Side-chain substitutions in a minibinder against a Streptomyces IPT/TIG domain

The target is an IPT/TIG domain-containing protein from Streptomyces, and the sequence used here may be a single domain of it. The binder is a helical minibinder of 64 residues.

Target sequence: MANEGDPNPELIRLDPPSGSVDGGQQVTVHGNHLQYVVDLYFDHDAAIIKEQTATTLVAITPAHSDGVVWVHAQSNGDGYSTPLRYRYNSG

Starting design: PSPIRAALERVRRKGPNNAKANGVTPSFLRRMLAFLEEEIEESGDPDAKELYRILKAMLEELEQ

Structure prediction before any mutation:
Amino acid sequence: MANEGDPNPELIRLDPPSGSVDGGQQVTVHGNHLQYVVDLYFDHDAAIIKEQTATTLVAITPAHSDGVVWVHAQSNGDGYSTPLRYRYNSG
Amino acid sequence: PSPIRAALERVRRKGPNNAKANGVTPSFLRRMLAFLEEEIEESGDPDAKELYRILKAMLEELEQ
């Protein structure tokens, strides 16, 4: 129902907020306007998006080195999300 | 470029006085402002400061 450009996605919470450096794990993103997301990035690496609604987005994490990274999304119309932090653990 | 620098460039391109063109709502703005406050405090990033100033003005305008 947008009469203007589509609203930018809001990323509110990651569940779980951490995971293995190996990647390949499922993370649910809770937020708003997630139906418009085209790409989801953990640092500079794209996640695989499995399911997507206005308020939830299910993704498979990429591999990454140990540490905290920013997670953000890009949407159509040159849109950008609020970022979140995700912790990669080497175990 | 960092996500903050990229966001600043997008805001400037779409019009820093035009919340609708930027696709931002008060909810989005409050969340982004909170994130930027942390980054400014931790790093003093001038791009974060500039983006904060622009987005805060948008939020104030929307809530008049």
């Amino acid at each position: 129902m947008a009469n203007e450009g589509d609203p930018n996605p809001e990323l509110i919470r990651l569940d779980p907020p951490s995971g293995s450096v190996d990647g390949g794990q499922q993370v649910t993103v809770h937020g708003n306007h997630l139906q418009y997301v085209v790409d989801l990035y953990f640092d500079h690496d794209a996640a695989i998006i499995k399911e997507q609604t206005a308020t939830t987005l299910v993704a498979i994490t990429p591999a990454h080195s140990d540490g905290v990274v920013w997670v953000h999304a890009q949407s159509n119309g040159d849109g950008y999300s609020t970022p979140l932090r995700y912790r990669y653990n080497s175990g | 470029p960092s996500p903050i620098r990229a966001a600043l460039e997008r805001v400037r391109r779409k019009g820093p006085n035009n919340a609708k063109a930027n696709g931002v709502t008060p909810s989005f703005l409050r969340r982004m402002l909170a994130f930027l406050e942390e980054e400014i405090e931790e790093s003093g990033d001038p791009d974060a400061k500039e983006l904060y100033r622009i987005l805060k003005a948008m939020l104030e305008e929307l809530e008049q």

The site combines target strand residues, including E10, I12, W70, H72 and R85, with loop residues around N8 and from G77 to P83. At the outset, the binder's first helix runs past target W70, Y80 and D78, while its second crosses from E10 over T82 and P83 to R85. Nothing here is measured in the laboratory: all structures and outcomes are computed. Each variant is made from, and compared with, the best design so far, called the working design.

1. A7K/R10K/F28Y/M32L is predicted to weaken binding greatly. Binder positions 7, 10, 28 and 32 all give up their packing on target Y80, although Y28 hydrogen-bonds to its backbone and K10 keeps the salt bridge to target D78. Y28 also loses target P9, and L32 reaches only target P83. Uncovering Y80 may contribute, but the loss cannot be assigned to any one substitution.

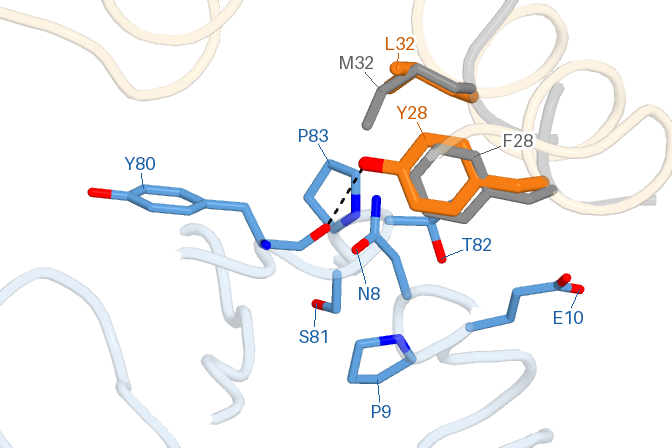
F28Y and M32L near target E10, Y80, T82 and P83, with old side chains in gray, new ones in orange and target residues in blue. Only one of the repeated predictions is pictured each time, with dashes for its possible hydrogen bonds; some don't hold up in repeat predictions, and the text doesn't count them.

2. F28M makes a much poorer predicted binder. In the second helix, the binder's F28 lies against target N8, P9, E10, Y80, S81 and T82, whereas the methionine variant has no reliable placement. A broad, rigid ring probably bridges these two target segments in a way that a flexible hydrophobic chain cannot.

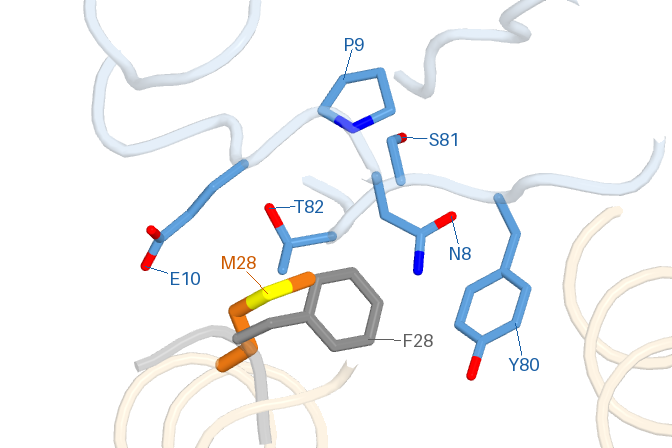
F28M beside target N8, P9, E10 and Y80 to T82.

3. K20I is disfavored by the calculation. Neither side chain at this binder loop position holds a steady contact with the target. Elsewhere, binder N22 loses its backbone hydrogen bond to target N8 and F28 leaves target P9, while binder E42 gains a salt bridge to target R85. The effect is presumably indirect, perhaps through the loop's shape.

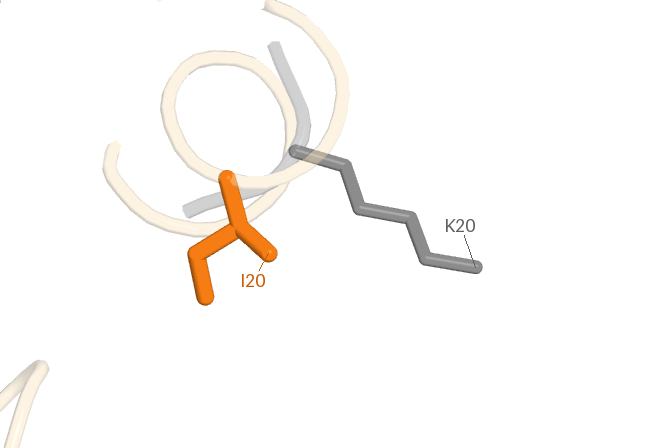
K20I, with the old binder laid onto the new pose and no target residue near enough to draw.

4. K20R/V24T/F28S/F35V brings a large predicted loss. The binder's K20 and V24 have little or no contact to lose, but F28S and F35V remove both aromatic rings from its second helix, including the one against target W70, P83 and R85. No convincing complex is modelled. Smaller side chains plausibly leave this surface uncovered, though their separate effects are unknown.

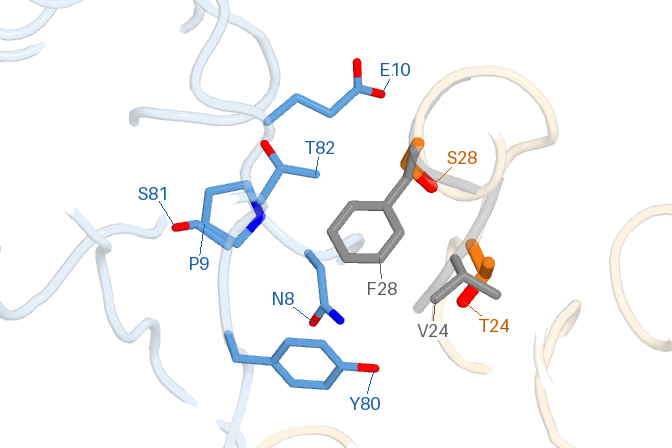
F28S and V24T near target N8 to E10 and Y80 to T82, with the variant laid onto the earlier pose.

5. With R13T/K20M/R31V/F35Y, predicted binding weakens sharply. In the working design, R13 pairs with target D78, and R31 pairs with target E10 while lying against I12 and T82. Threonine and valine cannot form those salt bridges, and Y35 brings a hydroxyl to a largely nonpolar contact. The binder's position becomes uncertain, leaving the cause unresolved.

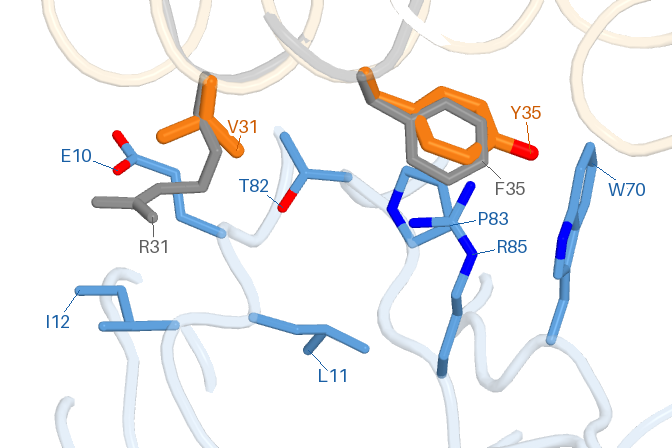
R31V and F35Y near target E10, I12, W70, P83 and R85, with the variant laid onto the earlier pose.

6. F28V is strongly disfavored by the calculation. As with methionine, the binder finds no dependable position on the target. Valine is short, branched and less suited to a helix, and it probably cannot span the gap from target P9 to T82. Hydrophobicity alone appears insufficient here.

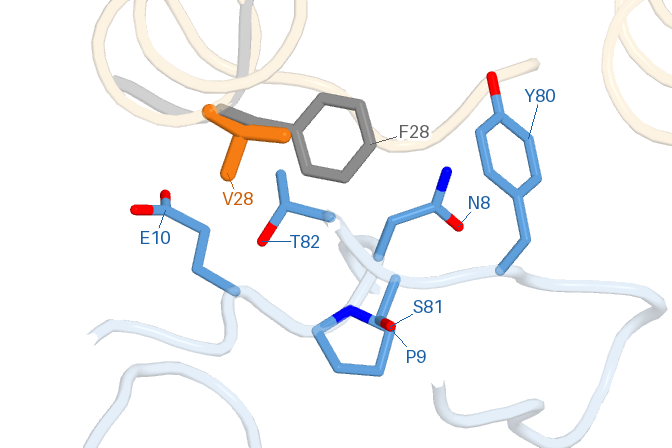
F28V near target P9, E10 and T82, with the variant laid onto the earlier pose.

7. R13M/K14N/K20R/N22I is a far poorer predicted binder. The substitutions remove two positive charges facing the target's G77–D78 loop, where binder R13 forms a salt bridge and K14 hydrogen-bonds to the G77 backbone. Binder N22 meets target N8 through its backbone, so the effect of isoleucine is harder to judge. Without a trustworthy modelled complex, weaker attraction to D78 remains only one possibility.

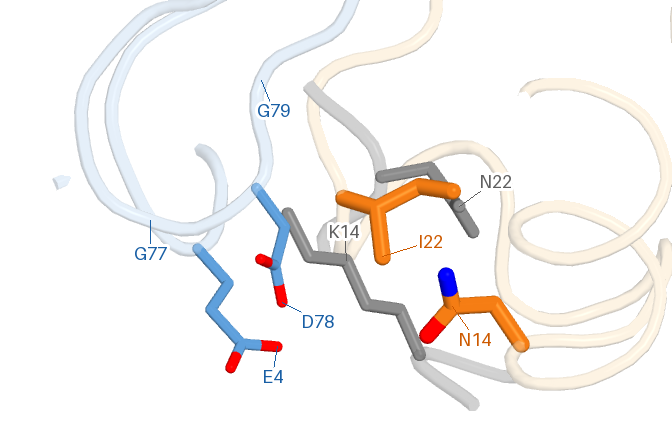
K14N and N22I with target E4, G77, D78 and G79.

8. P3Y/V24L is predicted to strengthen binding greatly. Near the start of the first helix, the binder's P3 touches only target W70 and H72. Y3 keeps both, extends to target Y80 and P83, and hydrogen-bonds to the S81 backbone. L24, like the valine before it, only grazes target N8 and Y80, while binder F28 loses P9 and M32 loses Y80. Tyrosine is the likelier source of the gain, offering a ring for aromatic neighbors and a hydroxyl for exposed backbone, but it is not tested alone. Both substitutions enter the working design.

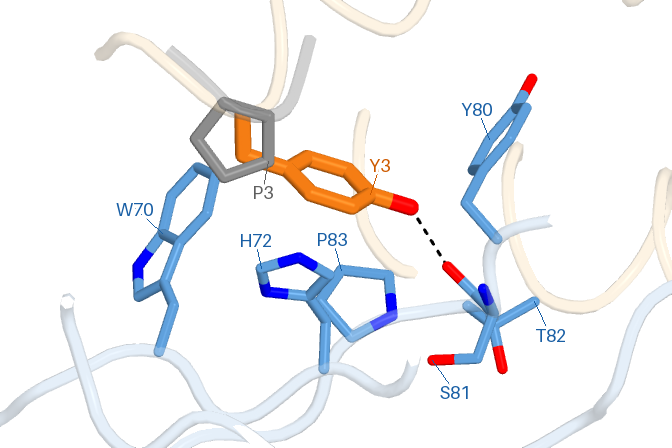
P3Y among target W70, H72, Y80, S81 and P83.

9. P1A produces a large predicted loss. Neither residue at the binder's N-terminus makes a lasting target contact, and the only interaction lost is the salt bridge from binder E39 to target R85. The contacts do not explain an effect of this size.

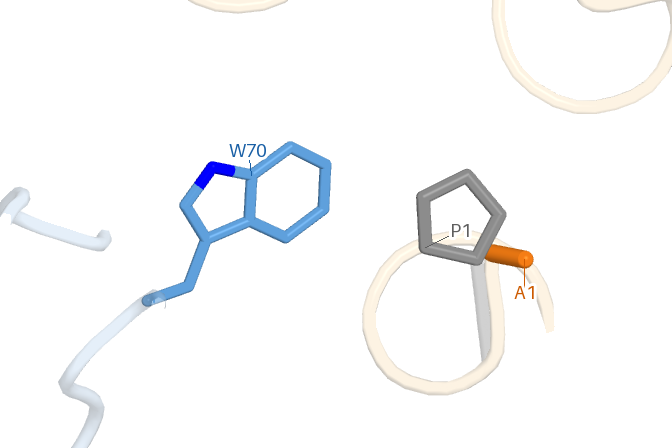
P1A with target W70.

10. A7F/N18S/R30K/A57S is favored by the calculation. In the first helix, F7 presents an aromatic ring to target Y80, where alanine offers only a methyl group. Binder A6 now meets Y80 too, and K14 gains packing and a backbone hydrogen bond at target D78, although F28 leaves Y80. The other three substituted positions stay clear of the target, which points to A7F without isolating it. All four are carried forward.

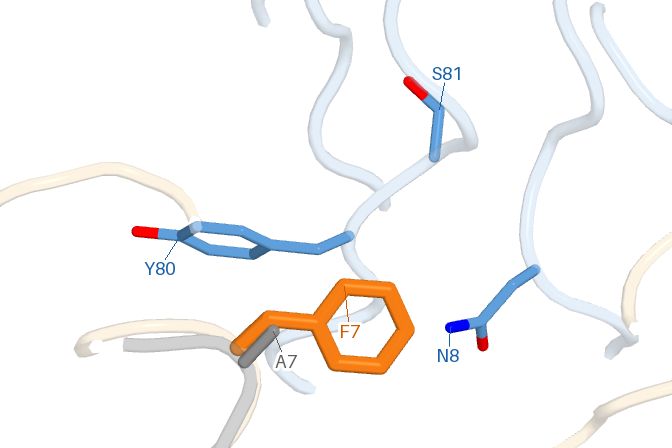
A7F near target N8, Y80 and S81.

11. R10A gives a predicted gain. By this stage the binder's R10 rests on target D78 and Y80 but no longer forms its original salt bridge. Alanine keeps the Y80 contact, and its small size and preference for helices may suit the position better than a long, unpaired charge. The working design takes on R10A.

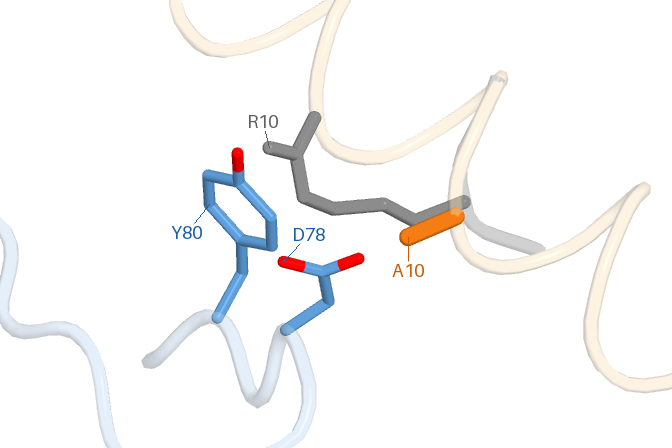
R10A beside target D78 and Y80.

12. F28K is predicted to weaken binding severely. The lysine forms a salt bridge with target E10 and still touches T82, but gives up N8, P9 and S81. The binder shifts, pulling its Y3 and I4 off target W70 and its Y3 off target P83. An added charge pair apparently cannot replace the ring that seats the second helix.

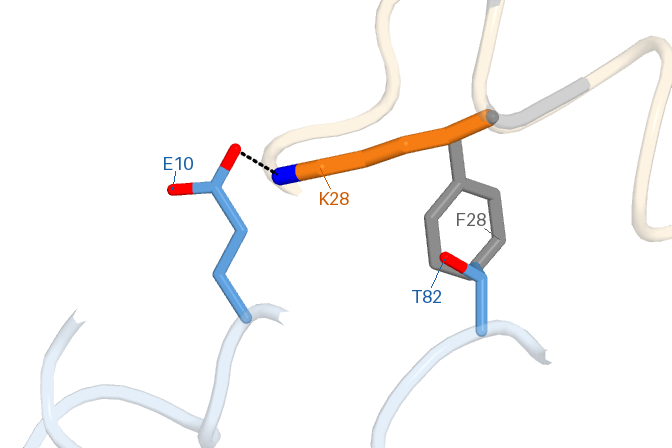
F28K with target E10 and T82, the old binder laid onto the new pose.

13. The calculation heavily disfavors Y3L/A6G/F28R/E39D. The binder loses its Y3 and F28 rings, along with the hydroxyl able to reach the target's S81 backbone. The side chains facing target Y80 at position 6 and W70 at position 39 also shrink, and glycine may loosen the first helix. No clear binding arrangement emerges, and any of these could contribute.

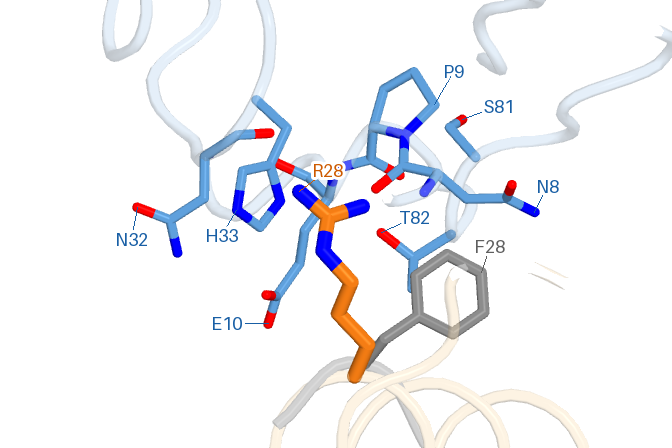
F28R near target N8, P9, E10, S81 and T82, with the variant laid onto the earlier pose.

14. I4F/F28E/R31H/E39V is a much poorer predicted binder. F28E would put a negative charge beside target E10 just as R31H removes that residue's arginine partner, while binder positions 4 and 39 both change shape against target W70. Charge repulsion is a reasonable suspicion, but the complex is too uncertain to confirm it.

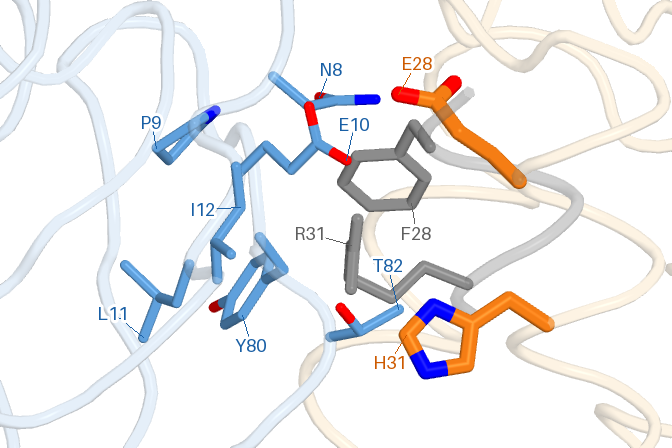
F28E and R31H near target P9, E10, I12 and T82.

15. For Y3M/F7L/S27Y/F35V, the predicted loss is large. Three binder rings that together cover target W70, Y80 and P83 become aliphatic, and a bulky tyrosine replaces the serine that hydrogen-bonds to target E10. The binder cannot be placed with confidence even though it retains F28, suggesting that this ring is not enough by itself.

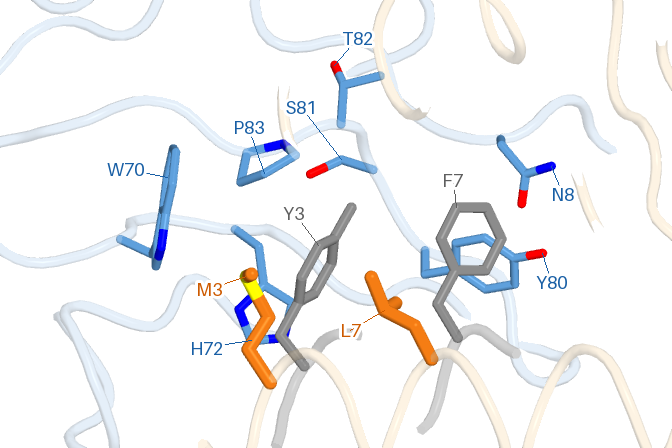
Y3M and F7L near target W70, H72, Y80 and P83.

16. F35M is predicted to weaken binding. The methionine keeps target W70 and P83 but loses R85. Binder E38 also loses its salt bridge to R85, and Y3 and I4 come away from W70. The flat phenylalanine ring may help organize this end of the interface for both helices.

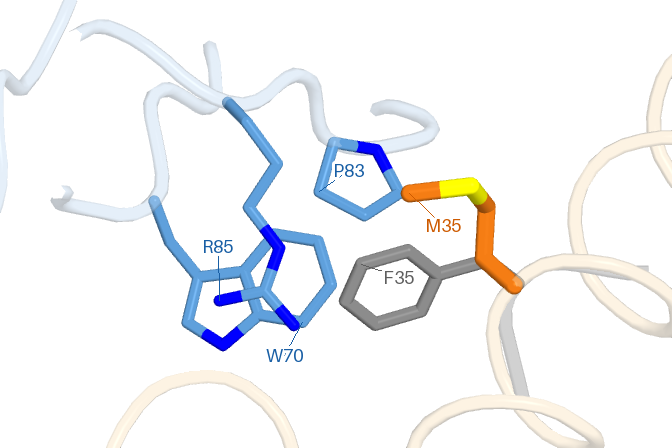
F35M beside target W70, P83 and R85.

The best design overall is variant 11, which carries P3Y/A7F/R10A/N18S/V24L/R30K/A57S. It is a far better predicted binder than the starting design, and its interface is modelled with confidence.

Final design: PSYIRAFLEAVRRKGPNSAKANGLTPSFLKRMLAFLEEEIEESGDPDAKELYRILKSMLEELEQ

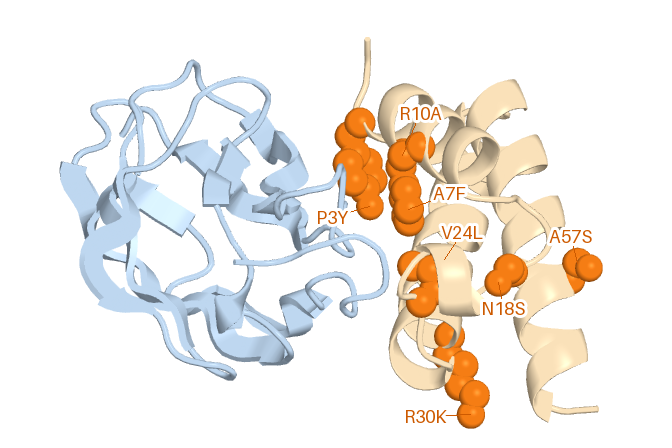
The final complex, with the target in pale blue, the binder in pale orange and side chains that differ from the start as orange spheres.

Against this target, the predictions favor aromatic packing bordered by polar contacts. The clearest preferences are for phenylalanine at binder position 28, between target N8–E10 and S81–T82, and at position 35, against target W70, P83 and R85. Tyrosine at position 3, reaching from target W70 to the S81 backbone, and phenylalanine at position 7, on target Y80, are also favored, though only as parts of combined substitutions. Alanine is preferred to arginine at position 10 once those rings are present.

Around this core, the favored design keeps binder I4 and M32 for nonpolar packing, R13 and K14 at target D78, S27 and R31 at target E10, and E38 opposite target R85, although none is tested singly. The predictions argue against flexible, small or charged replacements for F28, and against methionine in place of F35. They also favor retaining binder P1 and K20, where substitutions carry predicted losses despite the absence of steady target contact.